# Substitutions in an antibody Fv directed at a MerR family protein

The target is a MerR HTH family regulatory protein from Lachnospiraceae, possibly a single domain of it.

Target sequence: MEKKMTSGEIAEKTGVSQKALRLYDEKGLLKPVGYTEGNYRLYDNESLAVLEKIIALKHVGFTFKGYRD

Starting heavy and light chains, each numbered sequentially: VH: EVQLLESGPGLVKPSQTLSLTCTVSGGSVSSKDYGWSWIRQHPGKGLEWIGYIFSRGLTYYNPSLKSRVAMSVDTSKNQFSLTLSSVTAADTAVYYCARLRLKNFAFDIWGQGTLVTVSS VL: DIQMTQSPSSLSASVGDRVTIACRASQSISSYLNWYQQKPGKAPKLLIYAASSLESGVPSRFSGSGSGTDFTLTISSVRPEDFATYFCQQSLGLTTTFGQGTKVDIK

In silico complex, binder last:
């Protein structure tokens, strides 16, 4: 099926820190699609698309609910 | 009230570059809450997104068009613009400029549209 | 690329009928879906954003539902001014695509 990515893998693809991914999960901006047996976050291509959009919005100075990095 | 108005030639010859400008009134092209977009509609058909331009000039284009498309913003005139190079009859369409609401990526304000015909 | 397929391509309805328009995405887009109305000779107008949120100034007879791949626009009781073509738009990521449209004829 669709390939899942760990937090480390999606962070490497996008340049977003794993700490930022945890914050996005906590704030409801980007939720993981599942977890490994070891309770690590998993993401898919839908997640990647949303994250790339978040990155672009931060680059142009858009503030979602007063977020800072 | 924010309004958008397209301007540019209605007739373009094949192989030339189509150039359009959208004038924004009642708001600012530099707003960080919005992006600016071109969308076209072929005769009797659906809508095709062309690209976005955001504050600071960041652009993102439809992959099917990106080799021929450029967008720019002129903050002094409160305008943003589209060029589409090497046009053919397949580029005949009504061209709309639209405001992109960054919060939900919906196009909340549209211009009236301008017909561009590519013909000899 | 995410393909958006609308059905039906066209329909006819009488004033007062319930009209349902479907939009299907080629992959999950969660709730990142918007609906537009386009009347002849005019630009599209935003009706629904985020699958189910009604845009300000849009009559309450319009509603949207769905998540994932299958979405529906419903007009609970069609009025003469609802004659138009309706488009869905996926906004999952930066690349956005529209459905081909559904034409609603009122007669």
């Amino acid at each position: 099926m669709e390939k899942k990515m760990t937090s480390g893998e999606i962070a490497e693809k996008t340049g977003v820190s794993q700490k930022a991914l945890r914050l996005y999960d906590e704030k409801g901006l980007l939720k993981p699609v599942g977890y490994t047996e070891g309770n690590y976050r998993l993401y898919d291509n839908e997640s990647l698309a949303v994250l790339e959009k978040i990155i672009a919005l931060k680059h142009v100075g858009f503030t979602f609910k007063g977020y800072r990095d | 009230e924010v309004q958008l108005l397209e301007s540019g030639p209605g007739l373009v010859k094949p192989s030339q570059t189509l150039s359009l400008t959208c004038t924004v009134s009642g708001g600012s092209v530099s707003s960080k809450d919005y992006g600016w977009s071109w969308i076209r509609q072929h005769p009797g058909k659906g809508l095709e997104w062309i690209g976005y331009i955001f504050s600071r000039g960041l652009t993102y284009y439809n992959p099917s068009l990106k080799s021929r498309v450029a967008m720019s913003v002129d903050t002094s005139k409160n305008q943003f613009s589209l060029t589409l190079s090497s046009v053919t009859a397949a580029d005949t369409a009504v061209y709309y400029c639209a405001r992109l609401r960054l919060k939900n990526f919906a196009f909340d304000i549209w211009g009236q549209g301008t017909l561009v015909t590519v013909s000899s | 690329d995410i393909q958006m397929t609308q059905s039906p391509s066209s329909l006819s309805a009488s004033v007062g009928d319930r009209v349902t328009i479907a939009c299907r995405a080629s992959q999950s887009i969660s709730s990142y879906l918007n609906w537009y109305q386009q009347k002849p000779g005019k630009a599209p107008k935003l009706l629904i954003y985020a699958a189910s949120s009604l845009e300000s100034g849009v009559p309450s007879r319009f509603s949207g539902s769905g998540s994932g791949t299958d979405f529906t626009l419903t007009i609970s009781s069609v009025r003469p001014e609802d004659f138009a073509t309706y488009f869905c738009q996926q906004s999952l990521g930066l690349t956005t695509t529209f459905g081909q449209g559904t034409k609603v004829d009122i007669k």

All structures and binding outcomes here come from computation, and none has been measured.

## Light I29V

Light Ile29, in CDR-L1, only grazes target Glu46. In the I29V variant, predicted recognition of the target is about equal to that of the reference, the best design so far and at this point the starting Fv. Valine makes no lasting contact, so the lost methyl group probably contributes little. The reference is unchanged.

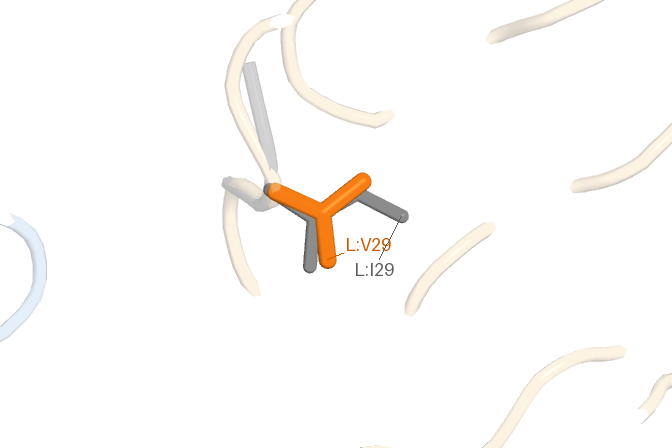
Light I29V, with no target residue near enough to draw; close-ups show old side chains in gray, new ones in orange and target residues in blue. Dashes in these pictures mark polar contacts in a single prediction; the text follows the consensus of the predictions, so the two can differ.

## Heavy K32Y and light Y32L

Heavy Lys32, in CDR-H1, rests against target Gly61, while light Tyr32, in CDR-L1, lies against target Val50. Relative to the reference, this variant is predicted to reduce binding, and it is dropped. The new heavy tyrosine still meets Gly61, but the light leucine leaves Val50 and only brushes target Lys53 and Asp69. Losing that hydrophobic contact is a plausible cause, although the two substitutions cannot be separated.

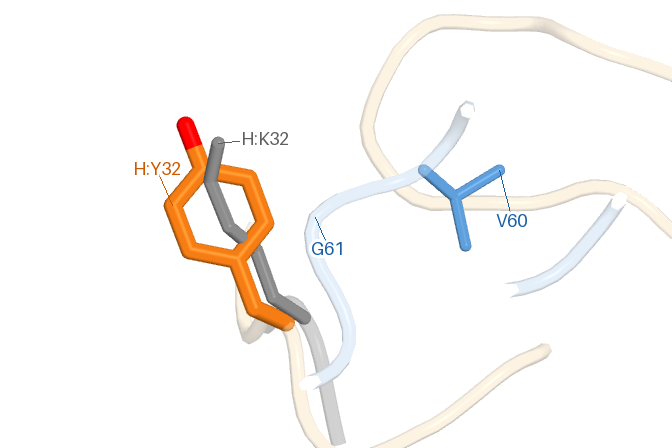
Heavy K32Y beside target Val60 and Gly61.

## Heavy F54R and light Y32F

Heavy Phe54, in CDR-H2, covers target Val60, and light Tyr32 contacts target Val50. Together, these changes greatly decrease the binder's predicted affinity, and neither is kept. The variant has no reliable modelled pose. Arginine would bring charge to a nonpolar contact, while phenylalanine retains the tyrosine ring but lacks its hydroxyl. The first seems the harsher change, but either could contribute.

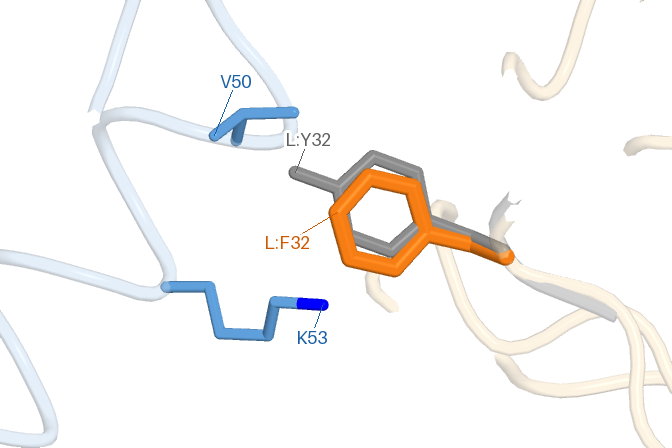
Light Y32F laid onto the reference pose, with target Val50 and Lys53.

## Heavy L102V and F105Y

In CDR-H3, heavy Leu102 sits against target Leu57 and Phe62, and heavy Phe105 against target Lys53 and Leu57. Evaluated for predicted binding, the pair is strongly unfavorable, so the reference stands. The binder can no longer be placed with confidence. Valine shortens one side chain and tyrosine adds a polar group to the other, which suggests that this hydrophobic patch is sensitive to reach, polarity or both.

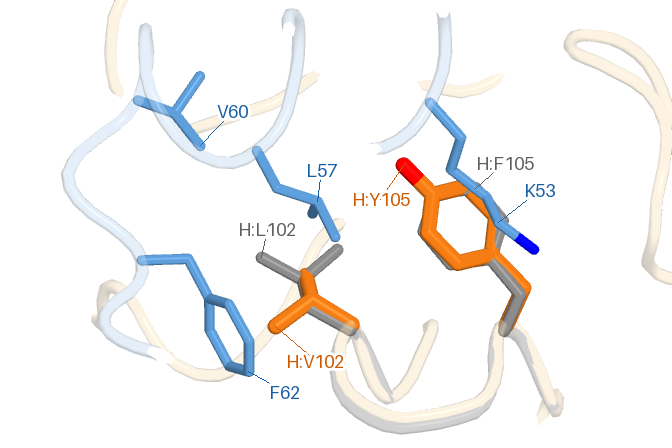
Heavy L102V and F105Y laid onto the reference pose, with target Lys53, Leu57, Val60 and Phe62.

## Light Y32A and L92W

Light Tyr32 shares target Val50 with light Leu92 of CDR-L3, which also touches target Glu46 and Ala49 and hydrogen-bonds through its backbone to target Lys53. This variant is a weaker predicted binder than the reference and is set aside.

Alanine makes no persistent contact. Tryptophan retains Glu46 and Val50 but loses Ala49 and the hydrogen bond. Light Gln27 gains contact with Glu46, yet heavy Lys32 leaves target Gly61 and heavy Arg56 loses its hydrogen bond to the backbone of target His59. Redistributing bulk in the light chain apparently disturbs the heavy chain's fit too.

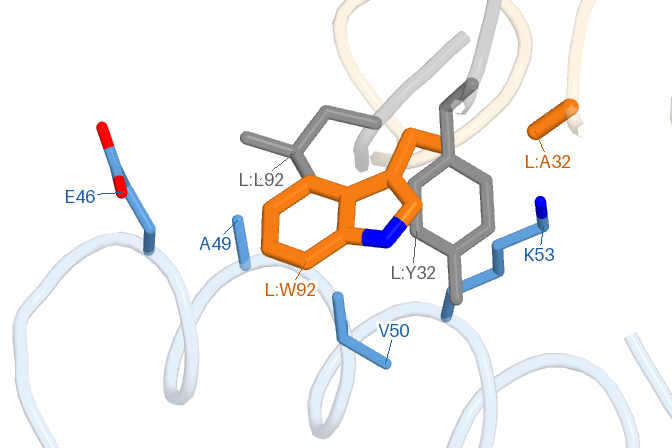
Light L92W and Y32A with target Glu46, Ala49, Val50 and Lys53.

## Heavy D33K and G35A

In CDR-H1, heavy Asp33 just reaches target Phe62, and heavy Gly35 has no regular contact. In this variant, computed recognition is about equal to that of the reference, which stays in place. Neither new residue engages the target, which probably explains why even a charge reversal passes unnoticed.

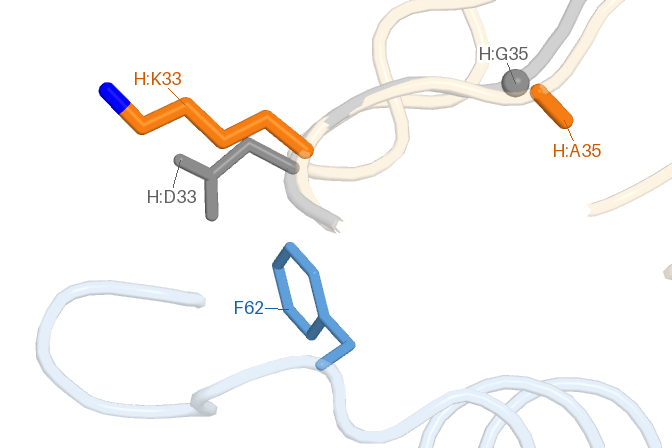
Heavy D33K and G35A with target Phe62.

## Light S30D

Light Ser30, in CDR-L1, makes glancing contact with target Glu46. What S30D does to predicted binding is reduce it sharply, and it is discarded. No dependable pose emerges. Aspartate would put a carboxylate beside that of Glu46, so repulsion is a likely explanation. A residue that contributes little can still occupy a sensitive position.

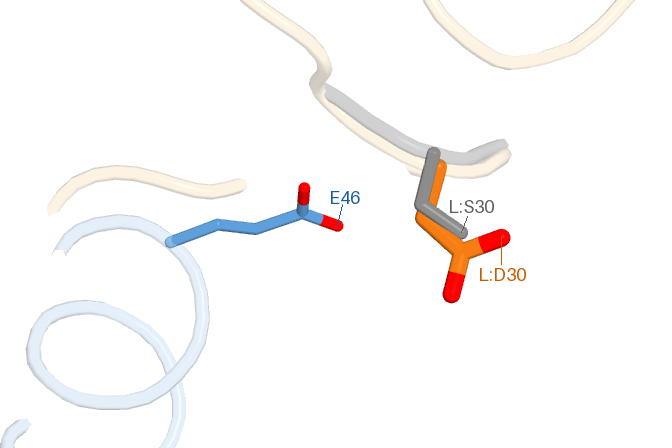
Light S30D laid onto the reference pose, next to target Glu46.

## Light Y32N and L94K

Light Tyr32 rests on target Val50, and light Leu94, in CDR-L3, lies against target Lys53 and Ala56. These changes greatly decrease the binder's expected affinity and are not carried forward. The modelled placement becomes uncertain. Both substitutions make a hydrophobic contact polar, and the new lysine may also repel Lys53, but their individual effects are unresolved.

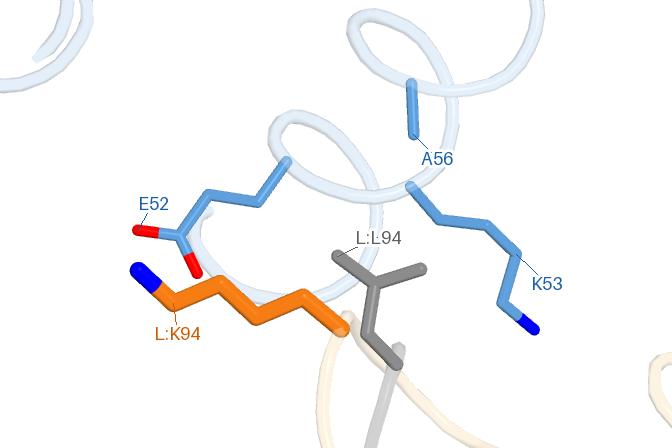
Light L94K with target Glu52, Lys53 and Ala56.

## Heavy L102R

Heavy Leu102 nestles against target Leu57 and Phe62. For predicted binding, the call on L102R is strongly unfavorable, and leucine is retained. The variant yields no trustworthy pose. This lone substitution shows that the position matters in itself, probably because a charged guanidinium group is costly to bury among nonpolar side chains.

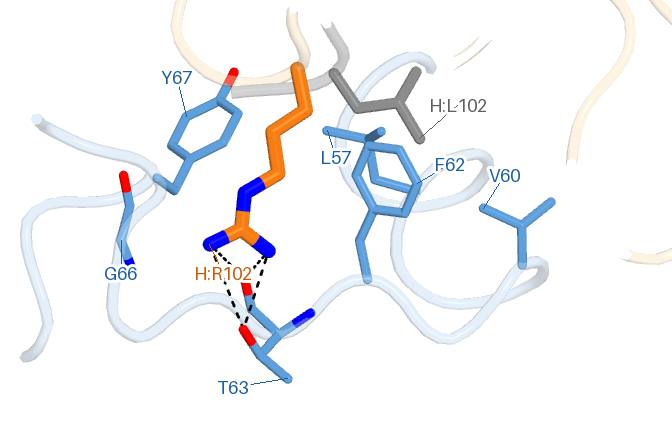
Heavy L102R among target Leu57, Val60, Phe62, Thr63, Gly66 and Tyr67.

## Light S91F and G93A

In CDR-L3, the backbone of light Ser91 hydrogen-bonds to target Lys53, while light Gly93 skims target Ala49 and Lys53. This variant is predicted to bind more weakly than the reference and is dropped. Phenylalanine keeps the backbone bond and alanine still grazes Ala49, but the intervening light Leu92 loses target Val50. Added bulk on one or both sides may nudge that leucine out of place.

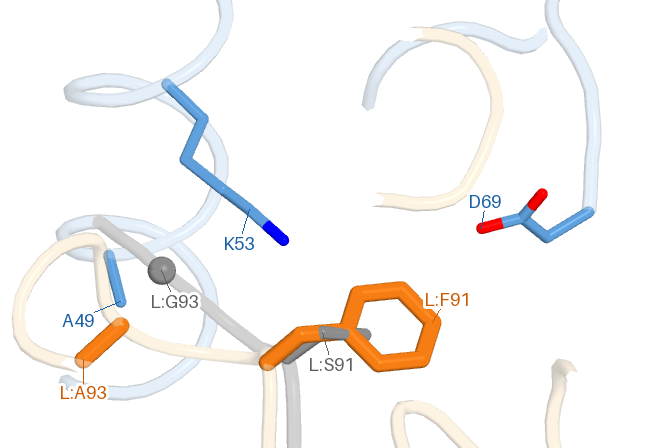
Light S91F and G93A with target Ala49, Lys53 and Asp69.

## Light Q27R

Light Gln27, in CDR-L1, has no sustained contact with the target. In the Q27R variant, predicted recognition is improved, and it becomes the reference.

Arginine itself only brushes target Asn45. Elsewhere, heavy Lys103 gains a hydrogen bond between its backbone and that of target Arg68, and light Tyr32 also bonds to Arg68. A positive charge may suit the nearby target Asp44 and Glu46, but the arginine's own contacts do not explain the gain.

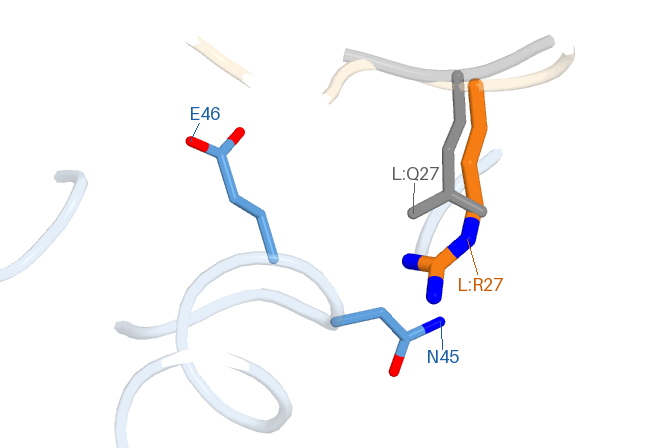
Light Q27R near target Asn45 and Glu46.

## Heavy L102A

Heavy Leu102 spans target Leu57 and Phe62. Relative to the new reference, L102A reduces predicted binding and is not kept.

Alanine retains Phe62 but loses Leu57. Heavy Lys103 parts from target Gly66 and Arg68, and light Ser28 loses its hydrogen bond to target Glu46. A new salt bridge from light Arg27 to Glu46 and a contact between light Leu94 and target Glu52 do not compensate. Nonpolar character alone seems insufficient without leucine's size and shape.

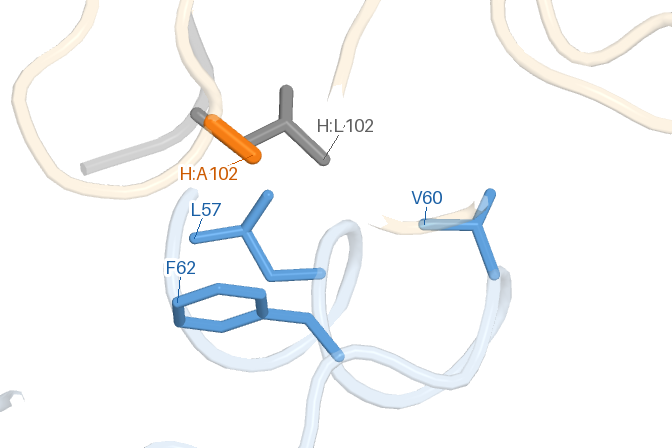
Heavy L102A with target Leu57, Val60 and Phe62.

## Heavy L102K

The leucine that contacts target Leu57 and Phe62 is here replaced by lysine. The change greatly decreases predicted affinity, so the reference stands.

The pose shifts, with lysine lying against target Val60 and hydrogen-bonding to its backbone. Heavy Phe105 gains Val60, light Tyr32 meets target Lys53, and light Arg27 pairs with target Glu52. Meanwhile, heavy Lys32, Leu58 and Tyr60 lose target Gly61, Val60 and Ala56, respectively. As with arginine, the hydrophobic patch appears unable to accommodate a charge.

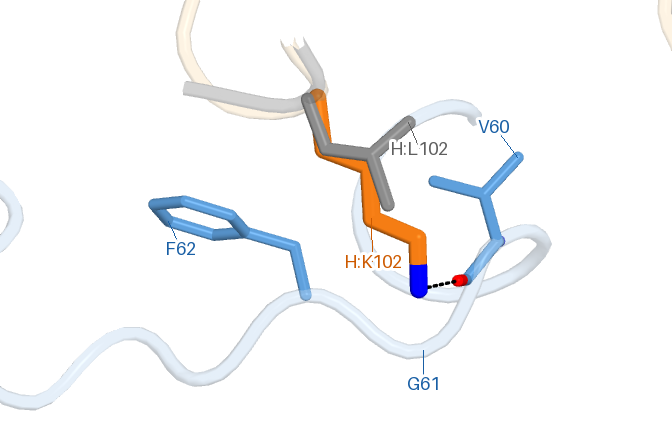
Heavy L102K with target Val60, Gly61 and Phe62, the old binder laid onto the new pose.

## Heavy F54R and light S30I

Heavy Phe54 contacts target Val60, and light Ser30 lightly touches target Glu46. The computed effect of this pair on binding is strongly unfavorable, and both are discarded. No convincing pose is found. Both variants containing F54R fare very poorly, casting suspicion on a charge beside Val60. However, F54R never appears alone, and the branched isoleucine may also fit badly.

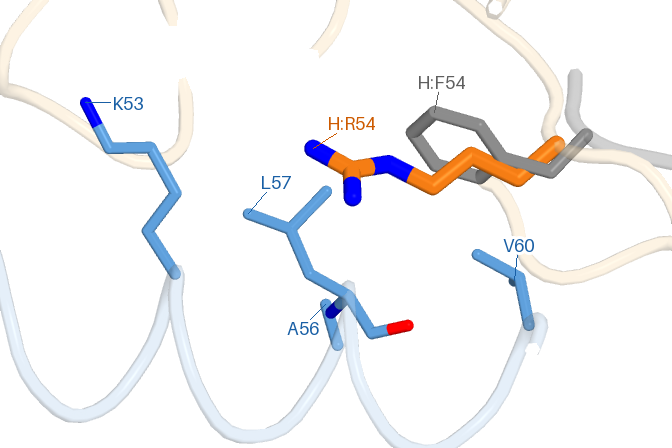
Heavy F54R laid onto the reference pose, with target Lys53, Ala56, Leu57 and Val60.

## Heavy K103E and light S28K

Heavy Lys103, in CDR-H3, touches target Gly66 and shares a backbone hydrogen bond with target Arg68. Light Ser28, in CDR-L1, hydrogen-bonds to target Glu46. This variant is a stronger predicted binder than the reference and replaces it, carrying both substitutions forward alongside light Q27R.

The new light lysine forms salt bridges with target Glu2 and Asp44 and lies along Glu46. The heavy glutamate merely grazes target Phe62, and light Tyr32 also loses its bond to Arg68, so those bonds appear dispensable. Charge pairing by the lysine is an attractive explanation, but neither substitution is tested separately.

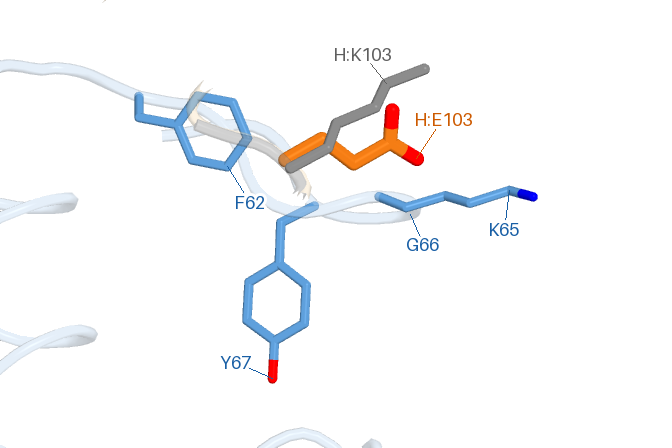
Heavy K103E with target Phe62, Lys65, Gly66 and Tyr67.

## Light S91A

Light Ser91 hydrogen-bonds to target Lys53 through its backbone. In the S91A variant, predicted recognition is essentially equal to that of the reference, and serine stays. Alanine preserves the bond, as phenylalanine does in the earlier pair, so the serine hydroxyl appears unnecessary.

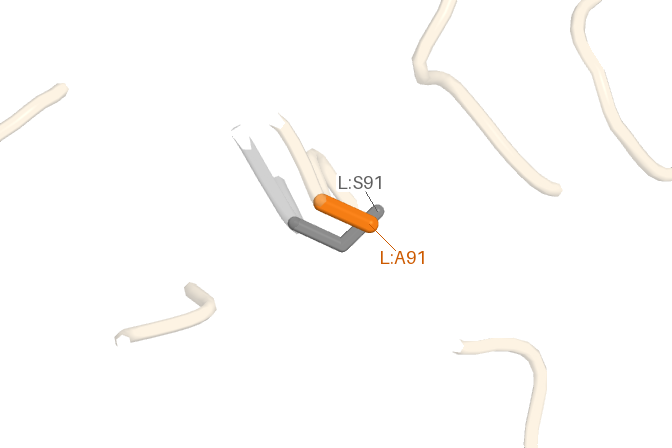
Light S91A, with no target residue close enough to show.

## Heavy S31I

Heavy Ser31, in CDR-H1, makes no consistent target contact. S31I does essentially nothing to predicted binding and is not adopted. Isoleucine also stays clear of the target, presumably leaving its extra hydrophobic surface without a partner.

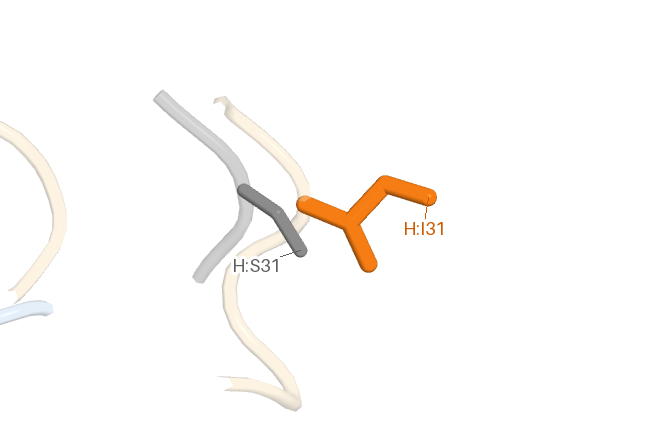
Heavy S31I, with no target residue within drawing range.

## Light S30W

In the current reference, light Ser30 has no stable contact with the target. The S30W change increases the binder's predicted affinity, and this variant becomes the reference.

Tryptophan spreads across target Val33, on a strand, and the helical residues Glu46, Ser47 and Val50. Light Lys28 also gains a salt bridge with Glu46. The broad, uncharged ring probably covers surface that serine cannot reach, without the repulsion expected from aspartate. The earlier isoleucine, confounded by heavy F54R, leaves open whether a smaller nonpolar residue would serve.

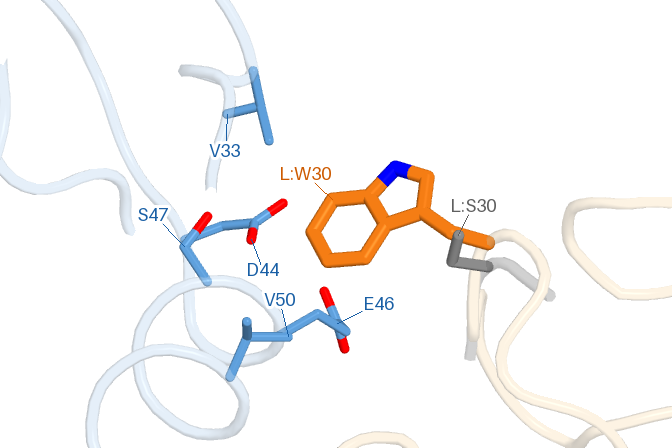
Light S30W with target Val33, Asp44, Glu46, Ser47 and Val50.

## The final design and the target's preferences

The best design combines heavy K103E with light Q27R, S28K and S30W. It is predicted to bind far better than the starting Fv, with a confidently modelled interface.

Final sequences: VH: EVQLLESGPGLVKPSQTLSLTCTVSGGSVSSKDYGWSWIRQHPGKGLEWIGYIFSRGLTYYNPSLKSRVAMSVDTSKNQFSLTLSSVTAADTAVYYCARLRLENFAFDIWGQGTLVTVSS VL: DIQMTQSPSSLSASVGDRVTIACRASRKIWSYLNWYQQKPGKAPKLLIYAASSLESGVPSRFSGSGSGTDFTLTISSVRPEDFATYFCQQSLGLTTTFGQGTKVDIK

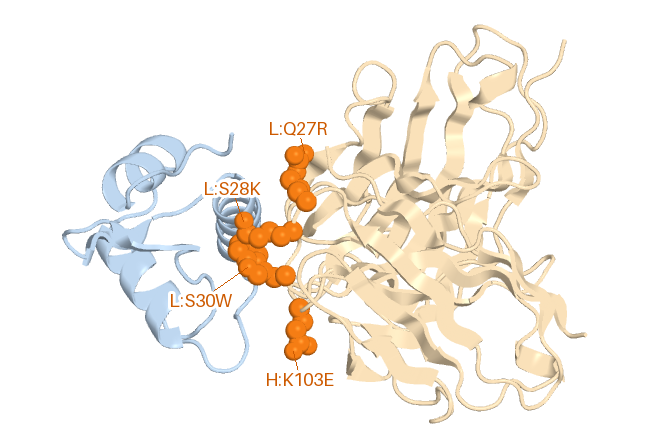
The final complex, with the target in pale blue, the binder in pale orange and side chains that differ from the start as orange spheres.

The predictions favor a hydrophobic center. Leucine at heavy 102 is the clearest preference, covering target Leu57 and Phe62 with help on Leu57 from heavy Phe105. Heavy Phe54 and Leu58 cover target Val60, while heavy Ser55 and Arg56 hydrogen-bond to the target backbone at Val60 and His59. Light Tyr32 and Leu92 meet target Val50, light Leu94 meets target Lys53 and Ala56, and the backbones of light 91 and 92 bond to Lys53. The evidence for keeping these neighbors is less direct, since most are changed only in pairs or not at all.

In CDR-L1, the predictions favor positive side chains at light 27 and 28, which end up forming salt bridges in the acidic patch of target Asp44 and Glu46, and a large aromatic ring at light 30. They disfavor an acid at light 30 and a shorter or positively charged residue at heavy 102. More tentatively, they argue against polar replacements at the other hydrophobic contacts and extra bulk in CDR-L3.